# Reading a minibinder interface with YggL

The starting design is a 91-residue minibinder against YggL, a 50S ribosome-binding protein from Gammaproteobacteria.

Target sequence: MKSLSAHEINKPRNRRLRKKLRIAEFREFGIDIRIVFCREIISHDAALDLWIDFVESQDWAFGGGGNEGGESFSGFICHSGRGTLAEPDLLAIQEWSKKQNWIKNVTHNLQDAWHSN

Starting binder sequence: MISKEVRKAFMEKAESYQYADAPNRTELEVLKGGYNFILKVEKLKDSYDGELIISKNGIVLFEEKKNVKNEKELEKALKEFVKIKKEYLAQ

Predicted complex (target, then binder):
Amino acid sequence: MKSLSAHEINKPRNRRLRKKLRIAEFREFGIDIRIVFCREIISHDAALDLWIDFVESQDWAFGGGGNEGGESFSGFICHSGRGTLAEPDLLAIQEWSKKQNWIKNVTHNLQDAWHSN
Amino acid sequence: MISKEVRKAFMEKAESYQYADAPNRTELEVLKGGYNFILKVEKLKDSYDGELIISKNGIVLFEEKKNVKNEKELEKALKEFVKIKKEYLAQ
Repeated sequence: MKSLSAHEINKPRNRRLRKKLRIAEFREFGIDIRIVFCREIISHDAALDLWIDFVESQDWAFGGGGNEGGESFSGFICHSGRGTLAEPDLLAIQEWSKKQNWIKNVTHNLQDAWHSN
Repeated sequence: MISKEVRKAFMEKAESYQYADAPNRTELEVLKGGYNFILKVEKLKDSYDGELIISKNGIVLFEEKKNVKNEKELEKALKEFVKIKKEYLAQ
């Protein structure tokens, strides 16, 4: 779906069209994520496995990447179907990350999944 | 829709990677040895498309797409694509 400009987003529209375009009360959010971890504790591949397992347990979609041998990976997560991520999902990431002894830092930020540029 | 076994094998010793997983589409891109390897899976109404694209310096060297009926056949197709990737790296 083509991203709408700010002008197009703010046009008056009926409820069905607002829902179709994912604007106003129907905005769908995802989360930008960056995880920095300790290579002395965990390999990049193992860290990614644990992250993907967590994402799947939450029924989210994830797109991201990194470099082999690197100490971080980053990407974007969103709802696996129609729906939005919100503050409770940020809290879920925070709670999960606290349980991981290999994480140095997690950066996360809510972003519009459809119209973010 | 890419199994952990296939993903790990495809990503083995990658210099960099990009991974996208969604309900009906999974993509895995790997840079290694000057090659760009792209593994794509799309779930269709009653089948799956699996695709391997290999390129170097912006030039596509190999492209194959298979339509298969179920996840068992998809796994077999993706494992063959992993073998093809390994052959290019062995050159």

Every structure and outcome here comes from a computational prediction, and none has been confirmed by experiment.

The binder meets the target mainly through its first helix and first strand. The helix lies against an acidic target helix: binder Lys4 forms a salt bridge with target Asp53, binder Arg7 and Lys8 pair with target Asp49, and binder Met11 rests on target Leu48.

The strand runs beside a glycine-rich target strand, with binder Tyr17, Tyr19 and Asp21 making backbone hydrogen bonds to target Gly66, Gly64 and Phe62, respectively. Just beyond it, binder Pro23 touches target Ser80.

Each mutant changes one binder residue in the running best, which at first is the starting design.

## 1. Ser16 to Tyr

Set against the running best, Ser16 to Tyr is predicted to match it. The serine, in the binder's strand, lies against target Asn67, whereas the tyrosine lies against Gly66. The ring trades one contact for another, and Ser16 stays.

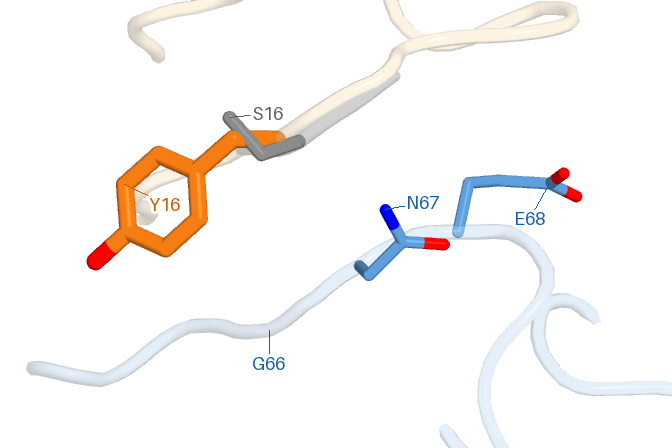
Ser16 to Tyr, with the old side chain in gray, the new one in orange, and target Gly66, Asn67 and Glu68 in blue. In every panel, a dashed line is a polar contact in that particular model; the discussion ignores those that don't recur across predictions.

## 2. Pro23 to Thr

For this binder, Pro23 to Thr is modelled as neutral for binding. The loop proline rests on target Ser80, and threonine instead hydrogen-bonds to that residue's backbone. The two interactions seem to be worth about the same, and the mutation is not kept.

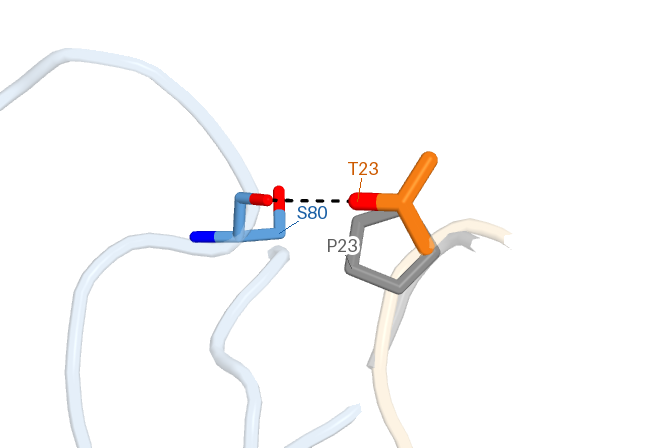
Pro23 to Thr, shown with target Ser80.

## 3. Lys8 to His

For the Lys8 to His mutant, the predicted strength of binding grows greatly. Lysine reaches from the binder's helix to form a salt bridge with target Asp49. Histidine hydrogen-bonds to the same aspartate and packs against both it and Asp45, while binder Lys4 also gains contact with target Asp49.

A compact polar ring may fit between the helices better than a long, flexible lysine, even at the cost of a salt bridge. This mutant becomes the running best.

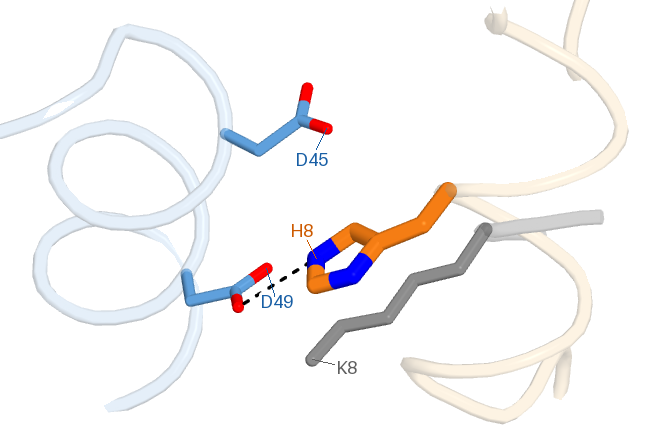
Lys8 to His, shown with target Asp45 and Asp49.

## 4. Pro23 to Gly

Assessed against the target, Pro23 to Gly gives a gain in computed affinity. Proline's contact with target Ser80 disappears, and glycine makes no stable contact in its place, so the contacts do not explain the gain. Perhaps glycine gives the loop a freedom that neither proline nor threonine allows. Gly23 joins His8 in the running best.

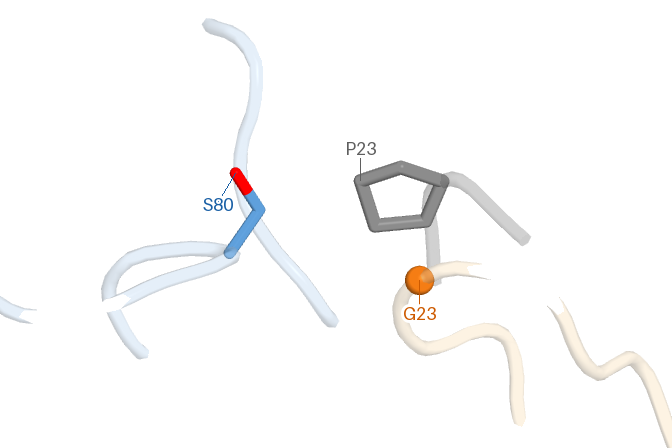
Pro23 to Gly, shown with target Ser80.

## 5. Tyr17 to Trp

Where Tyr17 is changed to Trp, the binder's predicted affinity slips. From the strand, tyrosine hydrogen-bonds to target His44 and packs against His44, Leu48 and the stretch from Gly65 to Glu68.

Tryptophan keeps the hydrogen bonds and reaches target Phe73, but gives up Asn67 and Glu68; binder Met11 also loses touch with target Glu68. The larger ring seems to suit this end of the site less well, and Tyr17 stays.

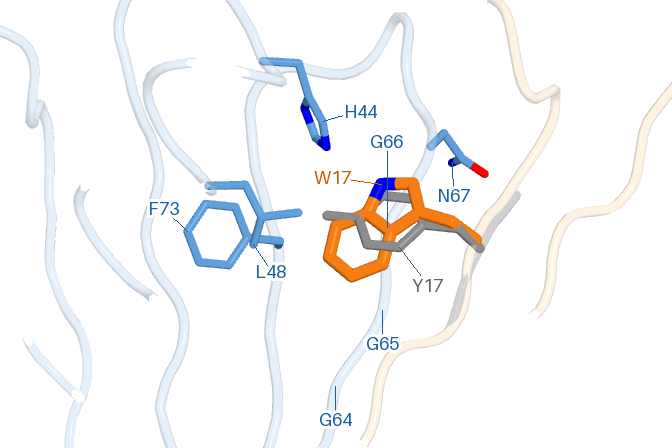
Tyr17 to Trp, among target residues including His44, Leu48, Gly66, Asn67 and Phe73.

## 6. His8 to Trp

His8 to Trp is predicted to fall far short of the running best. Like histidine, tryptophan touches target Asp45 and Asp49 and hydrogen-bonds to Asp49, and it adds contact with Ala46.

Nothing in those contacts accounts for the loss. One possibility is that a bulky, mostly nonpolar ring screens the acidic side chains from water without enough compensation. His8 is retained.

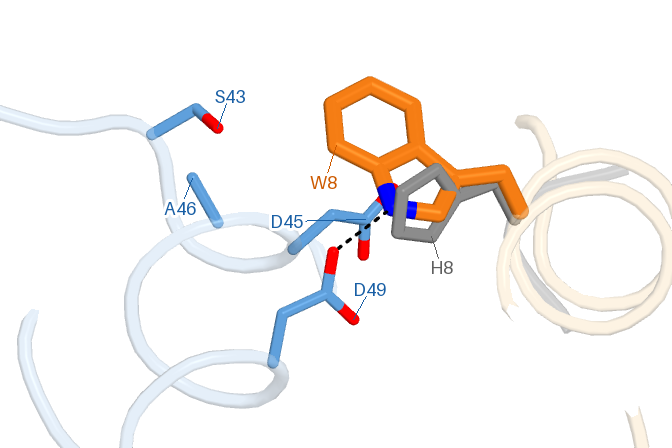
His8 to Trp, shown with target Ser43, Asp45, Ala46 and Asp49.

## 7. Lys13 to Met

For this binder, Lys13 to Met is expected to make little difference to binding. In the loop between helix and strand, both side chains only graze target Glu68. Lysine forms no salt bridge there, which may be why its charge is dispensable. The running best is unchanged.

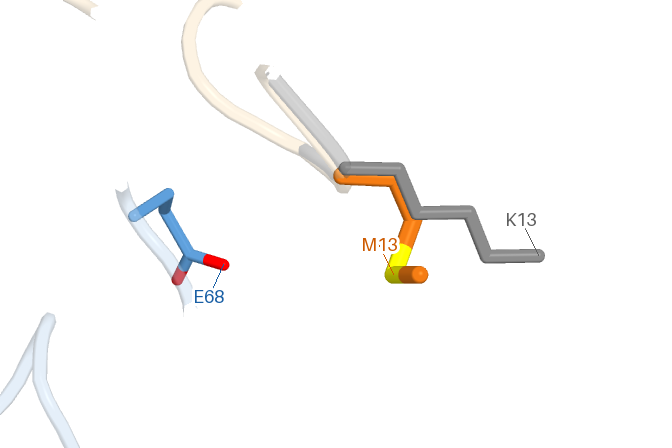
Lys13 to Met, shown with target Glu68.

## 8. Ala14 to Leu

For the Ala14 to Leu mutant, the modelled strength of binding shrinks sharply. In the running best, this loop alanine only brushes target Glu68. With leucine, the binder cannot be placed reliably on the target, so there are no new contacts to interpret. The turn into the strand may need a small residue, and Ala14 stays.

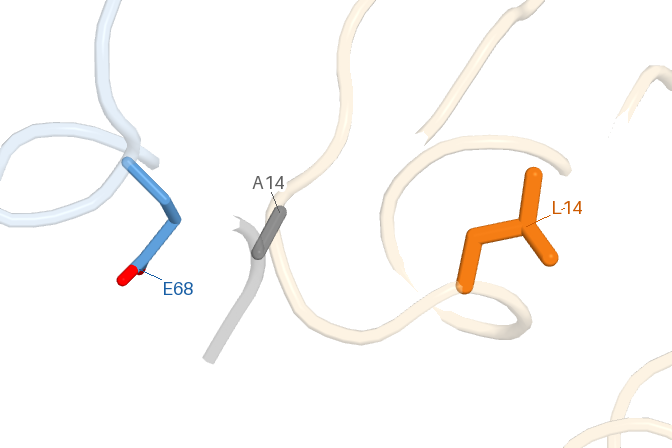
Ala14 to Leu, with the mutant laid onto the earlier design's pose and target Glu68 drawn.

## 9. Glu15 to Gln

Assessed against the target, Glu15 to Gln shows essentially no change in predicted affinity. At the start of the binder's strand, either residue makes only glancing contact with target Asn67. Removing the charge while keeping the shape appears to matter little, and Glu15 remains.

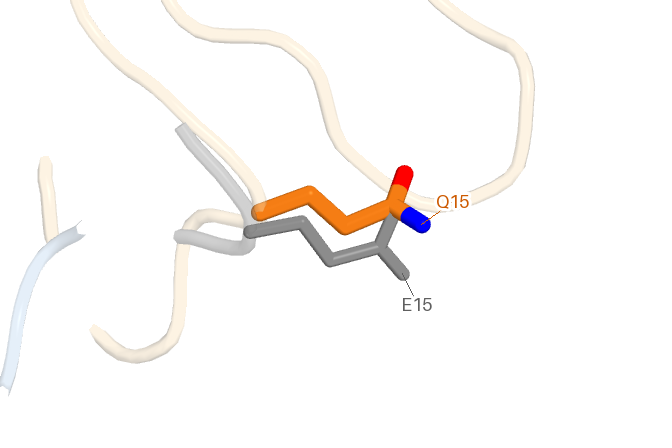
Glu15 to Gln, with no target residue close enough to be drawn.

## 10. Ser16 to His

Where Ser16 is changed to His, computed affinity is preserved. Serine now only skims target Gly66 and Asn67, while histidine lies against Gly66 and hydrogen-bonds to its backbone. As with tyrosine here, reaching that glycine brings no advantage; the new bond may simply replace one to water. Ser16 stays.

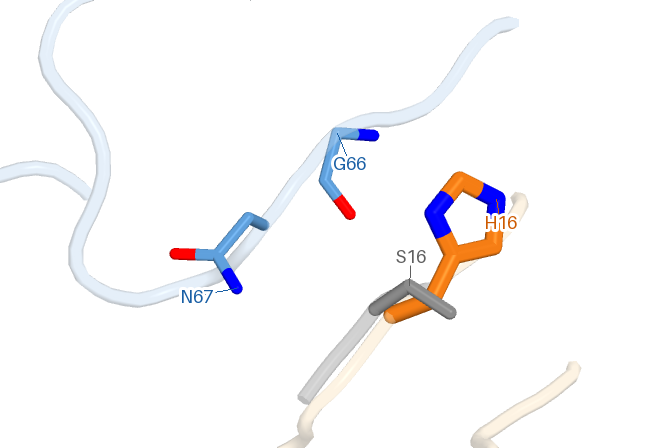
Ser16 to His, shown with target Gly66 and Asn67.

## 11. Gln18 to Phe

Gln18 to Phe comes out level with the running best in the prediction. The strand glutamine hardly meets target Gly64 and Gly65, whereas phenylalanine settles on Gly63 and Gly64. Elsewhere, binder Glu15 gains a backbone hydrogen bond to target Asn67, and binder Met11 loses contact with target Glu68. These changes may offset one another or simply be minor, and Gln18 is kept.

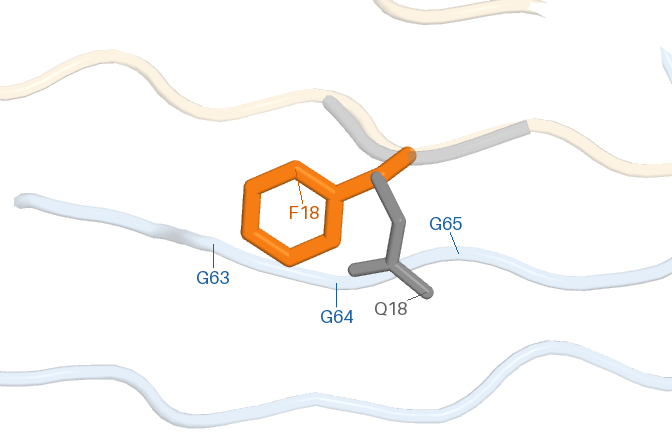
Gln18 to Phe, shown with target Gly63, Gly64 and Gly65.

## 12. Tyr17 to Thr

For this binder, Tyr17 to Thr is predicted to hinder binding severely. Threonine keeps the backbone hydrogen bond to target Gly66 and still touches Leu48, but the bond to His44 and the rest of the ring's packing are gone.

The binder's helix contacts also rearrange: Lys4 and Arg7 gain interactions with target Asp53, while binder His8 and Met11 lose target Asp45 and Glu68, respectively. Strand pairing apparently cannot make up for the missing ring, and Tyr17 stays.

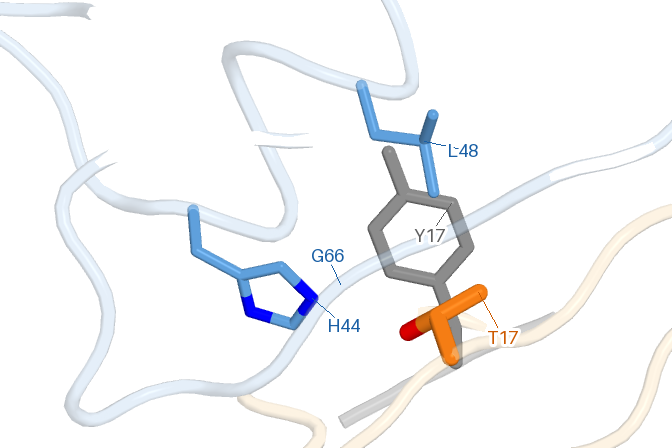
Tyr17 to Thr, with the old binder laid onto the new pose and target His44, Leu48 and Gly66 drawn.

## 13. Gln18 to Arg

For the Gln18 to Arg mutant, the expected strength of binding holds steady. Arginine, like glutamine, scarcely reaches target Gly64 and Gly65. With amide, aromatic and charged side chains all faring alike, this position seems to contribute little. The mutation is not carried forward.

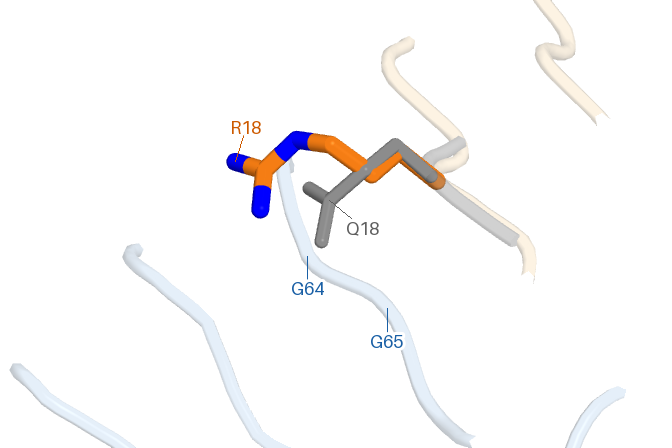
Gln18 to Arg, shown with target Gly64 and Gly65.

## 14. Tyr17 to Ser

Assessed against the target, Tyr17 to Ser brings a large loss in computed affinity. No dependable binding arrangement emerges. Serine has a hydroxyl, as tyrosine does, but is presumably too short to deliver it to target His44 or to span the surface between Leu48 and the target strand. The running best keeps its tyrosine.

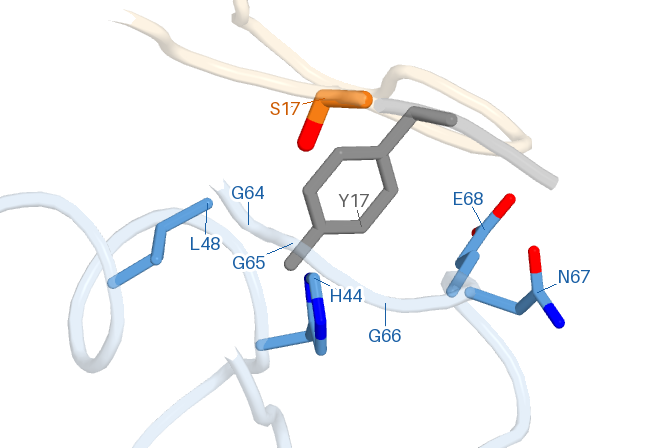
Tyr17 to Ser, shown with target His44, Leu48 and Gly64 through Glu68.

## 15. Tyr17 to Arg

Where Tyr17 is changed to Arg, predicted affinity drops steeply. Again the binder's placement is too uncertain for its contacts to be read. Arginine has length and can donate hydrogen bonds, but a flexible, charged chain is probably a poor substitute for a flat ring against target Leu48, Gly65 and Gly66. Tyr17 is retained.

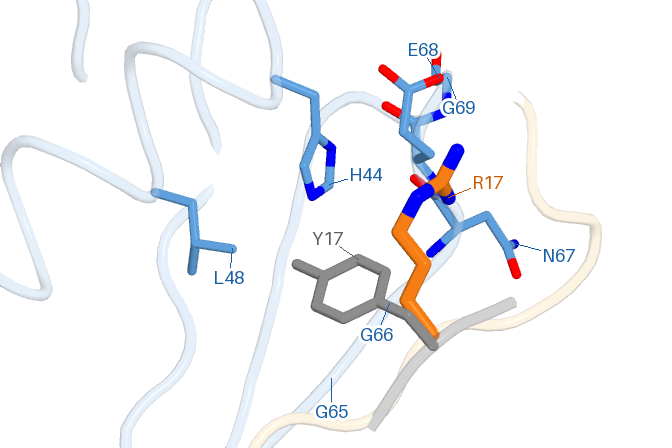
Tyr17 to Arg, with the mutant laid onto the earlier design's pose and target His44, Leu48 and Gly65 through Gly69 drawn.

## 16. Asp21 to Met

Asp21 to Met is predicted to outperform the running best. Aspartate, toward the far end of the binder's strand, holds its negative charge close to that of target Glu56. Methionine keeps the backbone hydrogen bond to target Phe62 and packs against Val55, Glu56 and Phe62. Binder Glu15 also gains a backbone hydrogen bond to target Asn67.

Relief of charge repulsion and new nonpolar packing could both contribute, and this one mutant cannot separate them. Met21 joins His8 and Gly23 in the running best.

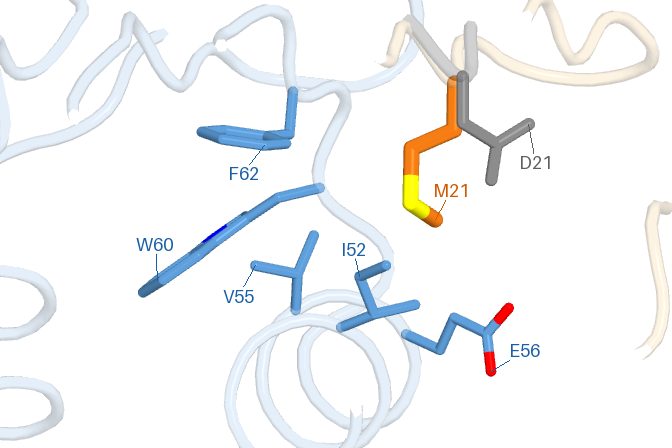
Asp21 to Met, shown with target Ile52, Val55, Glu56, Trp60 and Phe62.

## 17. Ala14 to Leu

For the binder now carrying Met21, Ala14 to Leu greatly hinders modelled binding. Alanine lies at the fringe of target Glu68, but the mutant adopts a different pose, with leucine against target Phe76. That contact belongs to another arrangement, so it is no addition to the existing interface. A loss in both backgrounds suggests that this loop accommodates leucine poorly, and Ala14 stays.

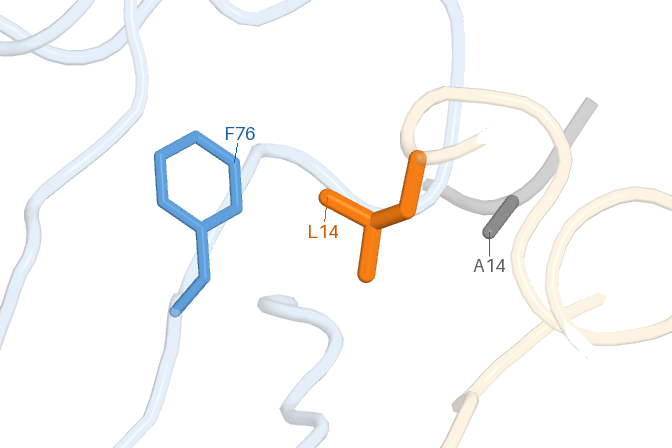
Ala14 to Leu, with the old binder laid onto the new pose and target Phe76 drawn.

## 18. Lys4 to His

For the Lys4 to His mutant, the predicted strength of binding persists. The helix lysine touches target Asp49 and forms a salt bridge with Asp53. Histidine hydrogen-bonds to both and rests against target Asp49 and Ile52. The exchange that helps at binder position 8 looks like an even trade one turn away, and Lys4 is kept.

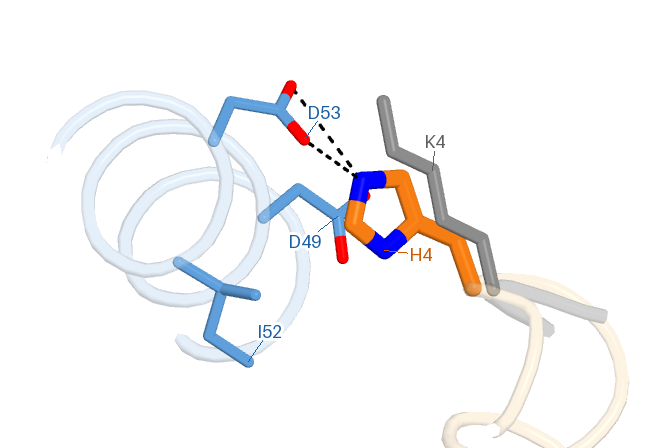
Lys4 to His, shown with target Asp49, Ile52 and Asp53.

## The overall best design

The best design carries Lys8 to His, Asp21 to Met and Pro23 to Gly. It is predicted to bind far better than the start, and its interface is modelled with confidence.

Final binder sequence: MISKEVRHAFMEKAESYQYAMAGNRTELEVLKGGYNFILKVEKLKDSYDGELIISKNGIVLFEEKKNVKNEKELEKALKEFVKIKKEYLAQ

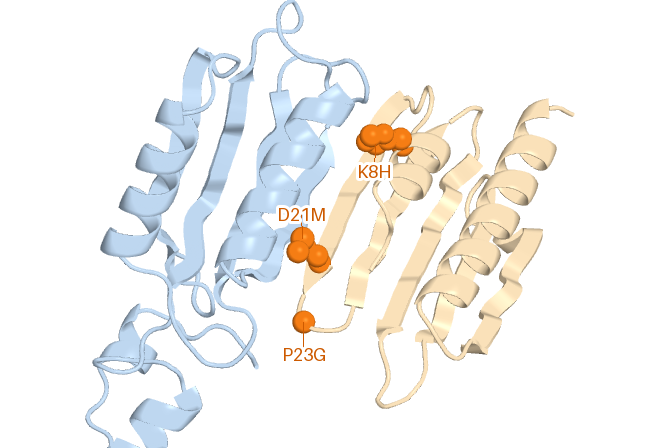
The whole final complex, with the target in pale blue, the binder in pale orange, and the side chains that differ from the start as orange spheres.

## What YggL wants from a binder

The predictions favor a strand that pairs with target Gly66, Gly64 and Phe62 through binder positions 17, 19 and 21. At 17 they prefer tyrosine, which spans the target's helix and strand and outperforms the smaller, larger and charged replacements tried. At 21 they prefer nonpolar methionine to aspartate beside target Val55 and Glu56. Binder Tyr19 packs against target Ile52 and Phe62, though no mutant tests it.

Along the binder's helix, the predictions favor polar partners for the target's aspartates: histidine at 8, and either lysine or histidine at 4. Binder Arg7 and Met11 add a salt bridge and nonpolar packing, both untested. In the binder's loops, alanine at 14 and glycine at 23 fare best despite little direct contact, while positions 13, 15, 16 and 18 are indifferent to the mutations tried.

On these predictions, the things to avoid are replacing Tyr17, putting tryptophan at 8 or leucine at 14, and leaving an acidic side chain at 21 next to target Glu56.